# Designing a minibinder against a nucleotidyltransferase domain-containing protein

The target was a nucleotidyltransferase domain-containing protein from the PVC group.

Target sequence: MVAEPFFDAGLGEASGRYTVCTHSQPGYELVHGVTMSSASISEHVMVAAVASLRQCPDVEAAYLLGSAAANRLRGDSDVDVAILPIRGMEISAERRIALTGELAGIFSRPVDLGVLSTRNVVYAKEAITKGRILFARDPIVIARFAMLVLSMYASLQEARREVLRAYAA

Starting binder: QNFFAEALDSFQKYHSPGMSAKTIILIVFKVIKQFKGGGIPVDVDETLEKLKAYLKKRSPDDEYEEIIASFAKELKQ

Predicted structure:
């Protein structure tokens, strides 16, 4: 199995067109081109998204998920975004709809917005292990959240293995 | 100074007694990788030194140096 190459995630399009991060020895340059099989969000769109999120008083951090996080956007696929609320705050349904619409305008694509919490550890674990940090207000807060989620997930997996072992006996 | 040290102190309040040193190391490694991918500066050497100090206090008889060294090498590539 070929190990996946490590690229500088976050290299965006210079002019709103996708730039494919080509492989091989990284003597290559980023080229302004689009393949039908992969695309990345341009830098100026990412800057606009971050600026919008930074202005939201109820958002601690945001993550890209899915194909956007992997620089593999295709056609009109959704941009998957997960937000972490400021501690002690909830994101109302009305607020969630407004944020989704604003981000969809910025990305010029449909946005699927999820809310992170320890109440859905599997979803949060996906954001932490496979997502890309789009915006973070305080690194200490998101480091604590990530460690907590991953420890809760590890405990969940251990409990599941105990059940499966007992059931198989 | 080092936000990972503060996070690590908070972390030991959850599921710490039964969690293996290897699992703790993997958790810290994944968080560092995500931060680097997001462009958040991480002092990897200082963070791994604090992790070693924490593990020595928590699990003084465990052998984890090879695992940490392997991750340090991967994080610096």
């Amino acid at each position: 199995m070929v190990a996946e190459p490590f690229f500088d995630a976050g290299l965006g399009e210079a002019s709103g067109r996708y730039t494919v991060c080509t492989h091989s020895q990284p003597g290559y340059e980023l080229v302004h081109g689009v393949t039908m099989s992969s695309a990345s969000i341009s830098e100026h769109v990412m800057v606009a998204a971050v600026a919008s999120l930074r202005q939201c008083p109820d958002v601690e951090a945001a993550y890209l998920l899915g194909s956007a996080a992997a620089n593999r956007l295709r056609g009109d696929s959704d941009v998957d975004v997960a937000i972490l609320p400021i501690r002690g705050m909830e994101i109302s349904a009305e607020r969630r709809i407004a944020l989704t619409g604003e981000l969809a305008g910025i990305f010029s694509r449909p946005v699927d917005l999820g809310v992170l919490s320890t109440r859905n550890v599997v979803y949060a674990k996906e954001a932490i292990t496979k997502g890309r940090i789009l915006f973070a207000r305080d690194p200490i807060v998101i480091a604590r959240f990530a460690m907590l989620v991953l420890s809760m997930y590890a405990s969940l997996q251990e409990a599941r293995r105990e059940v499966l072992r007992a059931y198989a006996a | 100074q080092n936000f990972f040290a503060e996070a690590l102190d908070s972390f030991q309040k959850y599921h710490s007694p039964g969690m293996s040193a290897k699992t703790i190391i993997l958790i810290v490694f994944k968080v560092i990788k995500q931060f680097k991918g997001g462009g958040i500066p991480v002092d990897v050497d200082e963070t791994l030194e604090k992790l070693k100090a924490y593990l020595k206090k928590r699990s003084p008889d465990d052998e984890y140096e090879e695992i940490i060294a392997s991750f340090a090498k991967e994080l610096k590539q």

All structures and binding outcomes here were predicted by computer; none was measured in an experiment.

## The binder's second helix

The first design carried L26K, at a binder position with no steady target contact. Predicted binding was essentially unchanged, and the starting binder remained the incumbent, the best design so far. Lysine made no steady contact either, which probably explains why the added charge mattered little.

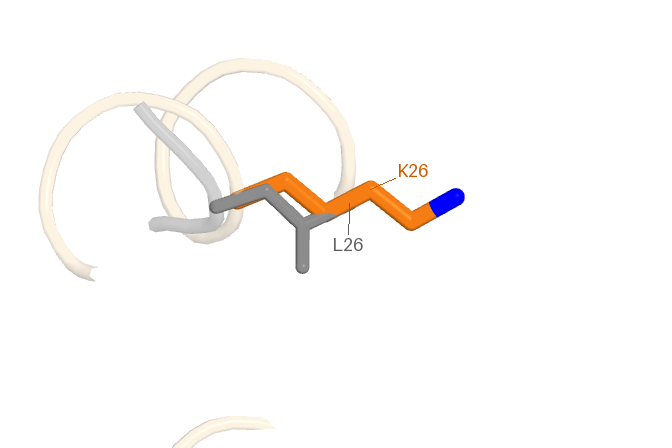
L26K, with no target residue near enough to draw; close-ups show the old side chain in gray, the new in orange and target residues in blue. Only one of the repeated predictions is pictured each time, with dashes for its possible hydrogen bonds; only those that persist from model to model count as bonds in the text.

F35Y added a hydroxyl to a ring that lay against the target's I133, P139, I142 and A143. This design scored below the incumbent. Tyrosine hydrogen-bonded to the backbone of P139 and A143 but lost I133, suggesting that the longer side chain fitted this nonpolar patch less well.

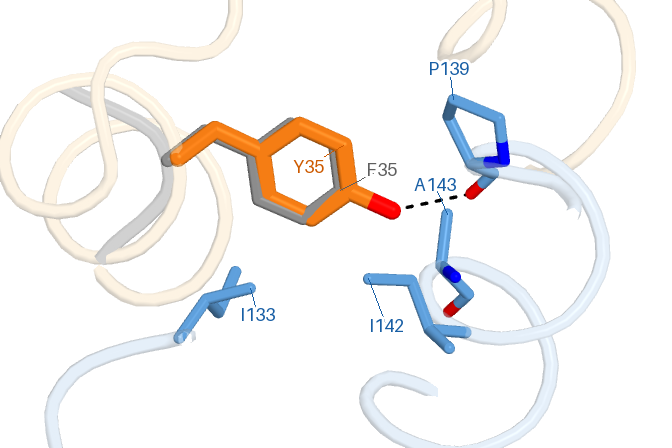
F35Y beside target I133, P139, I142 and A143, with the old binder overlaid on the new pose.

I27V trimmed a carbon from a side chain touching target M147 and L150. Predicted binding was greatly reduced. Valine still reached both residues, so the contacts do not explain the loss, though looser packing is plausible.

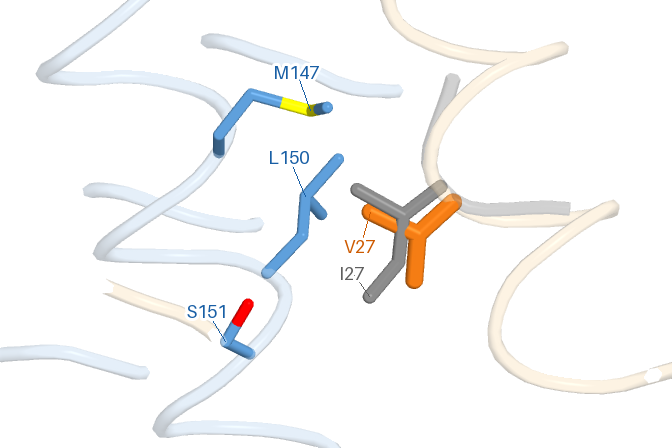
I27V with target M147, L150 and S151.

F35A removed the ring that met target I133, P139, I142 and A143. The design fell far below the incumbent. Alanine only grazed I133, and a new contact between binder V31 and target M147 evidently could not make up for the vacated patch.

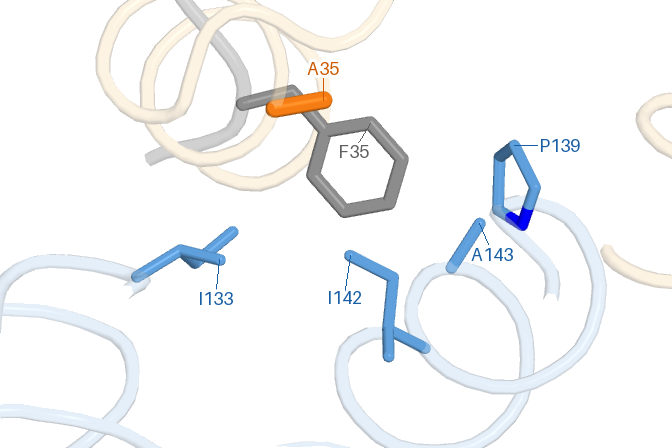
F35A with target I133, P139, I142 and A143.

## The start of the first helix

F3Y altered the binder ring resting on target P139 and I140. It outperformed the starting binder in silico and became the incumbent. Tyrosine kept the same partners, leaving the gain unexplained by contacts; perhaps its hydroxyl suited a partly exposed site.

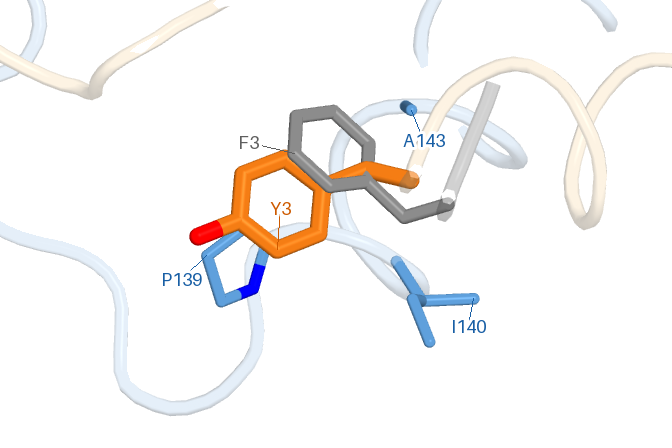
F3Y near target P139, I140 and A143.

Next door, F4M put a flexible chain in place of a ring touching target M147. Predicted binding improved, and the replacement was carried forward with F3Y. Methionine retained M147, while binder V31 gained target A143 and M147 and binder F11 lost target S151. The slimmer residue may have let the second helix settle closer.

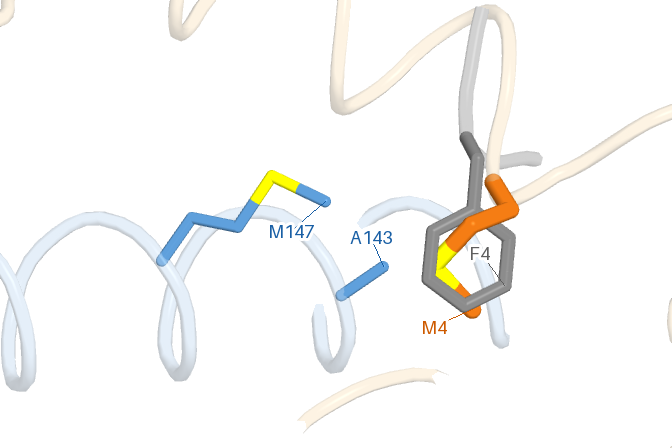
F4M near target A143 and M147.

## Where the second helix meets the target

Binder Q34 touched target Y63, I128 and I133 and hydrogen-bonded to the backbone of A127 and I128. With Q34Y, the design scored about level with the incumbent, which stayed. Tyrosine added contacts with target T129 and G131 and bonded to the backbone of A127 and G131. Elsewhere the binder's first helix gained contacts while its V31 and F35 lost some, so the changes may have cancelled.

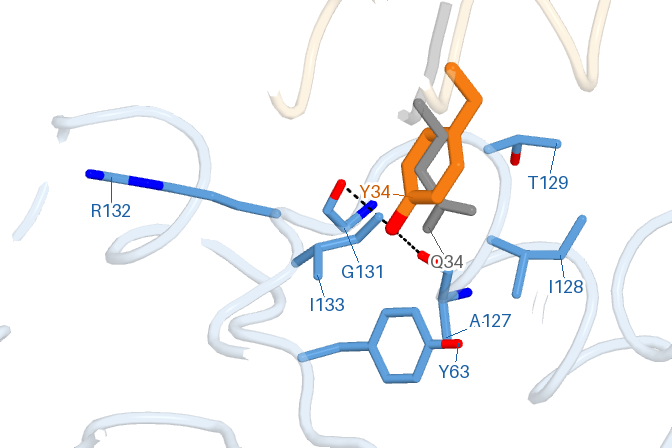
Q34Y among target Y63, A127, I128, T129, G131 and I133.

F35H offered a smaller, more polar ring to target I133, P139, I142 and A143. The design scored above the incumbent, so F35H joined F3Y and F4M. Histidine kept all those partners except P139. Binder Y3 and M4 now reached target A143, and binder F11 regained target S151. A compact ring may have filled the patch while leaving room for the first helix.

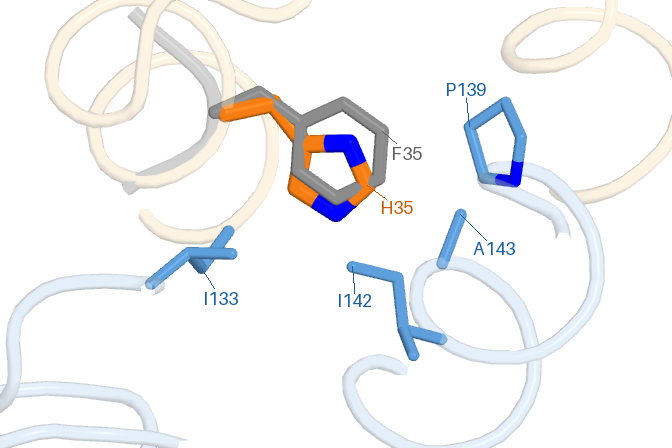
F35H with target I133, P139, I142 and A143.

I27E introduced a negative charge where isoleucine lay against target M147 and L150. It underperformed in silico. Glutamate kept L150 and formed a salt bridge with target K125, but lost M147. Contacts along the first helix shifted too: target R144 gained a salt bridge to binder E6 and lost its hydrogen bond to binder S10. The charge pairs apparently could not replace a snug hydrophobic fit.

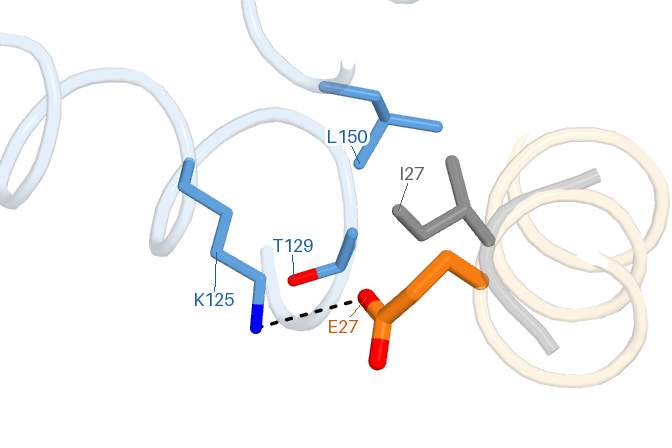
I27E beside target K125, T129 and L150, with the old binder overlaid on the new pose.

## Around the target's P139

Y3W enlarged the binder ring that now touched target P139, I140 and A143. Predicted binding was reduced. Tryptophan lost A143 and, among other shifts, binder Q34 lost target Y63 and a backbone hydrogen bond to G131. The double ring may have nudged the binder out of position.

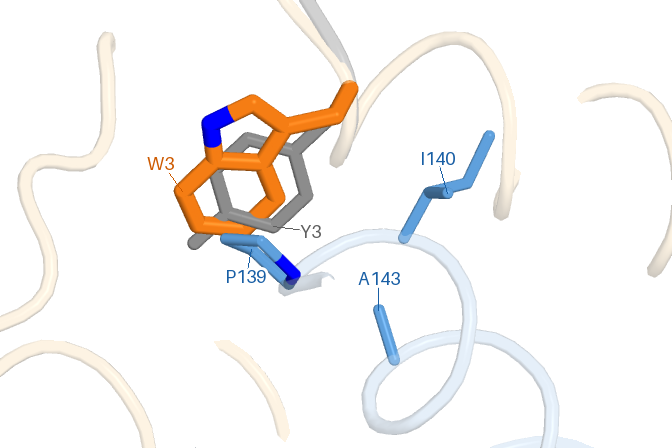
Y3W near target P139, I140 and A143.

I40F changed a binder loop residue lying against target I133 and P139. The design roughly tied with the incumbent and was not kept. Phenylalanine held both partners and added target A136, suggesting that the site had spare room but little to gain from filling it.

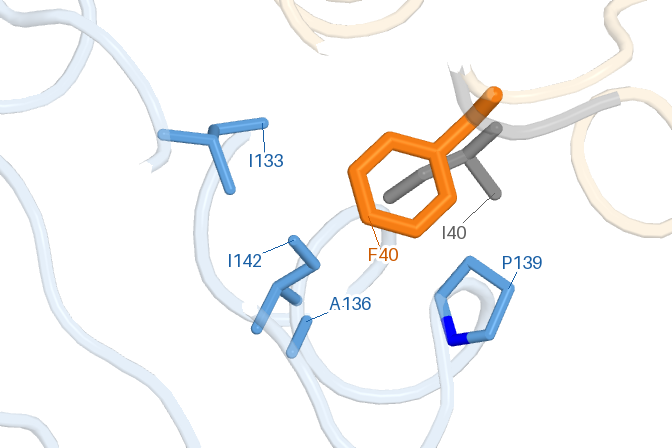
I40F with target I133, A136, P139 and I142.

## Around the target's T129

Q34K replaced the binder amide that touched target Y63, I128 and I133 and by now bonded to the backbone of A127, I128 and G131. It scored below the incumbent. Lysine kept I133 and bonded to the backbone of target T129 and G131, but gave up Y63, A127 and I128. Both glutamine and tyrosine had engaged those residues, so their loss was the likely cost.

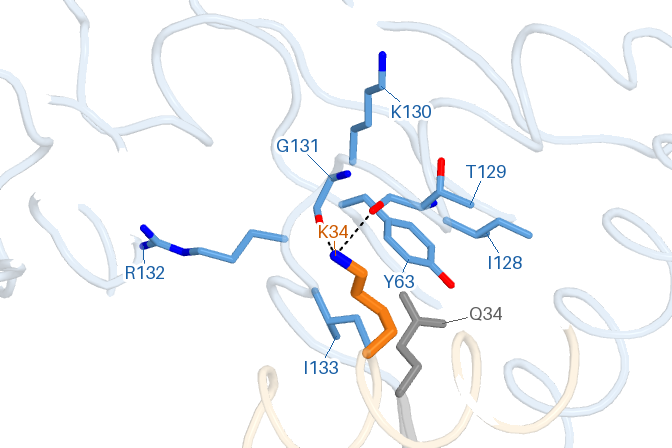
Q34K among target Y63, I128, T129, G131 and I133.

K30R exchanged one positive side chain for another beside target L150. Predicted binding hardly moved, and the incumbent stood. Arginine kept L150 and also reached target T129. Probably either residue's long carbon stem was enough to cover the leucine.

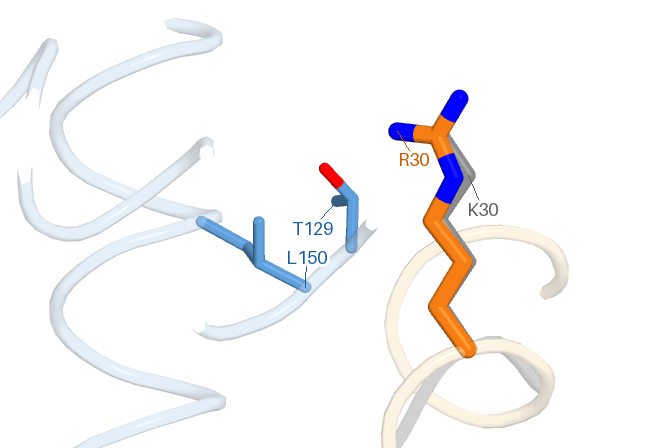
K30R near target T129 and L150.

## Along the target helix from P139 to S151

Y14M replaced a binder tyrosine that leaned on target L148 and hydrogen-bonded to its backbone. The design performed about as well in silico, and tyrosine was retained. Methionine touched L148 without the bond, while a few other first-helix contacts shifted. That hydrogen bond therefore seemed dispensable.

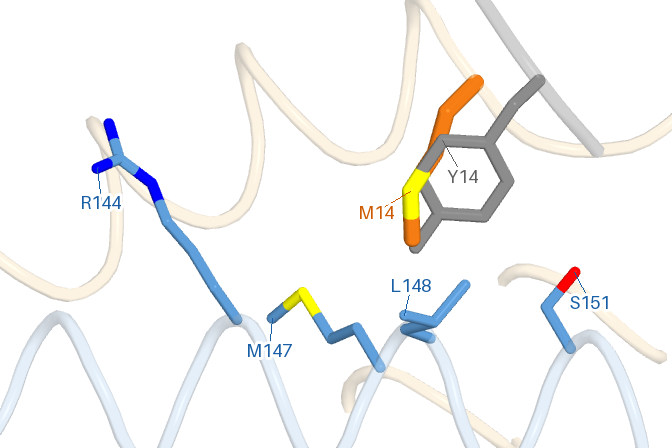
Y14M with target R144, M147, L148 and S151.

H35K put a charged, flexible chain where histidine met target I133, I142 and A143. Predicted binding dropped sharply. Lysine touched the same residues, and only binder M4's contact with target A143 disappeared, which hardly accounts for so large a fall. Likelier causes were the missing ring and the cost of burying a charge among nonpolar side chains.

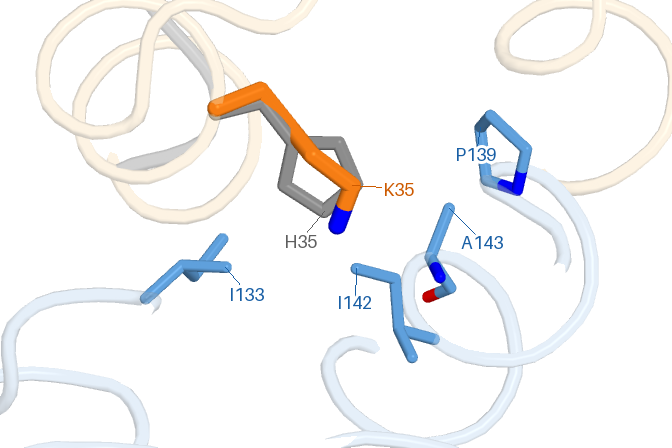
H35K with target I133, P139, I142 and A143.

## The whole interface

The best design combined F3Y, F4M and F35H. It scored far above the starting binder, and its interface was predicted with confidence.

Final binder: QNYMAEALDSFQKYHSPGMSAKTIILIVFKVIKQHKGGGIPVDVDETLEKLKAYLKKRSPDDEYEEIIASFAKELKQ

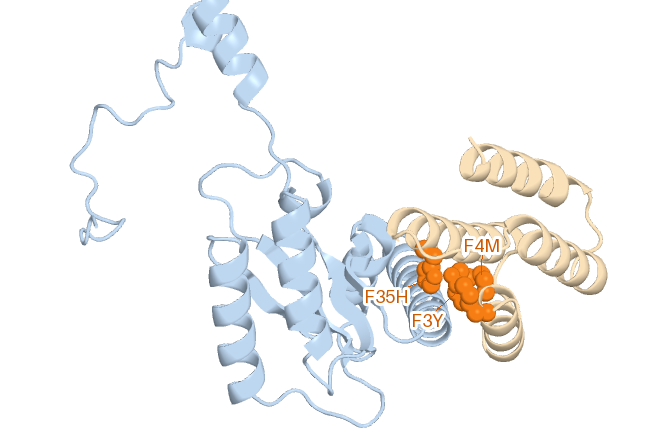
The final complex, with the target in pale blue, the binder in pale orange and side chains that differ from the start as orange spheres.

For this target, the predictions favor two helices covering a largely nonpolar surface, with binder positions 27 and 35 the most sensitive of those tested. They favor isoleucine at 27, against target M147 and L150, and a compact ring at 35, against target I133, I142 and A143, with histidine ahead of phenylalanine. Tyrosine at 3 and methionine at 4 are preferred near target A143. Position 34 calls for a side chain, such as glutamine or tyrosine, that reaches target Y63 and I128 while hydrogen-bonding to the nearby backbone. Binder positions 14, 26, 30 and 40 each tolerated the one replacement tried.

The predictions argue against shortening position 27, removing or extending the ring at 35, using tryptophan at 3, or introducing the charges tried at 27, 34 and 35. In these models, fit appeared to matter more than added hydrogen bonds or salt bridges.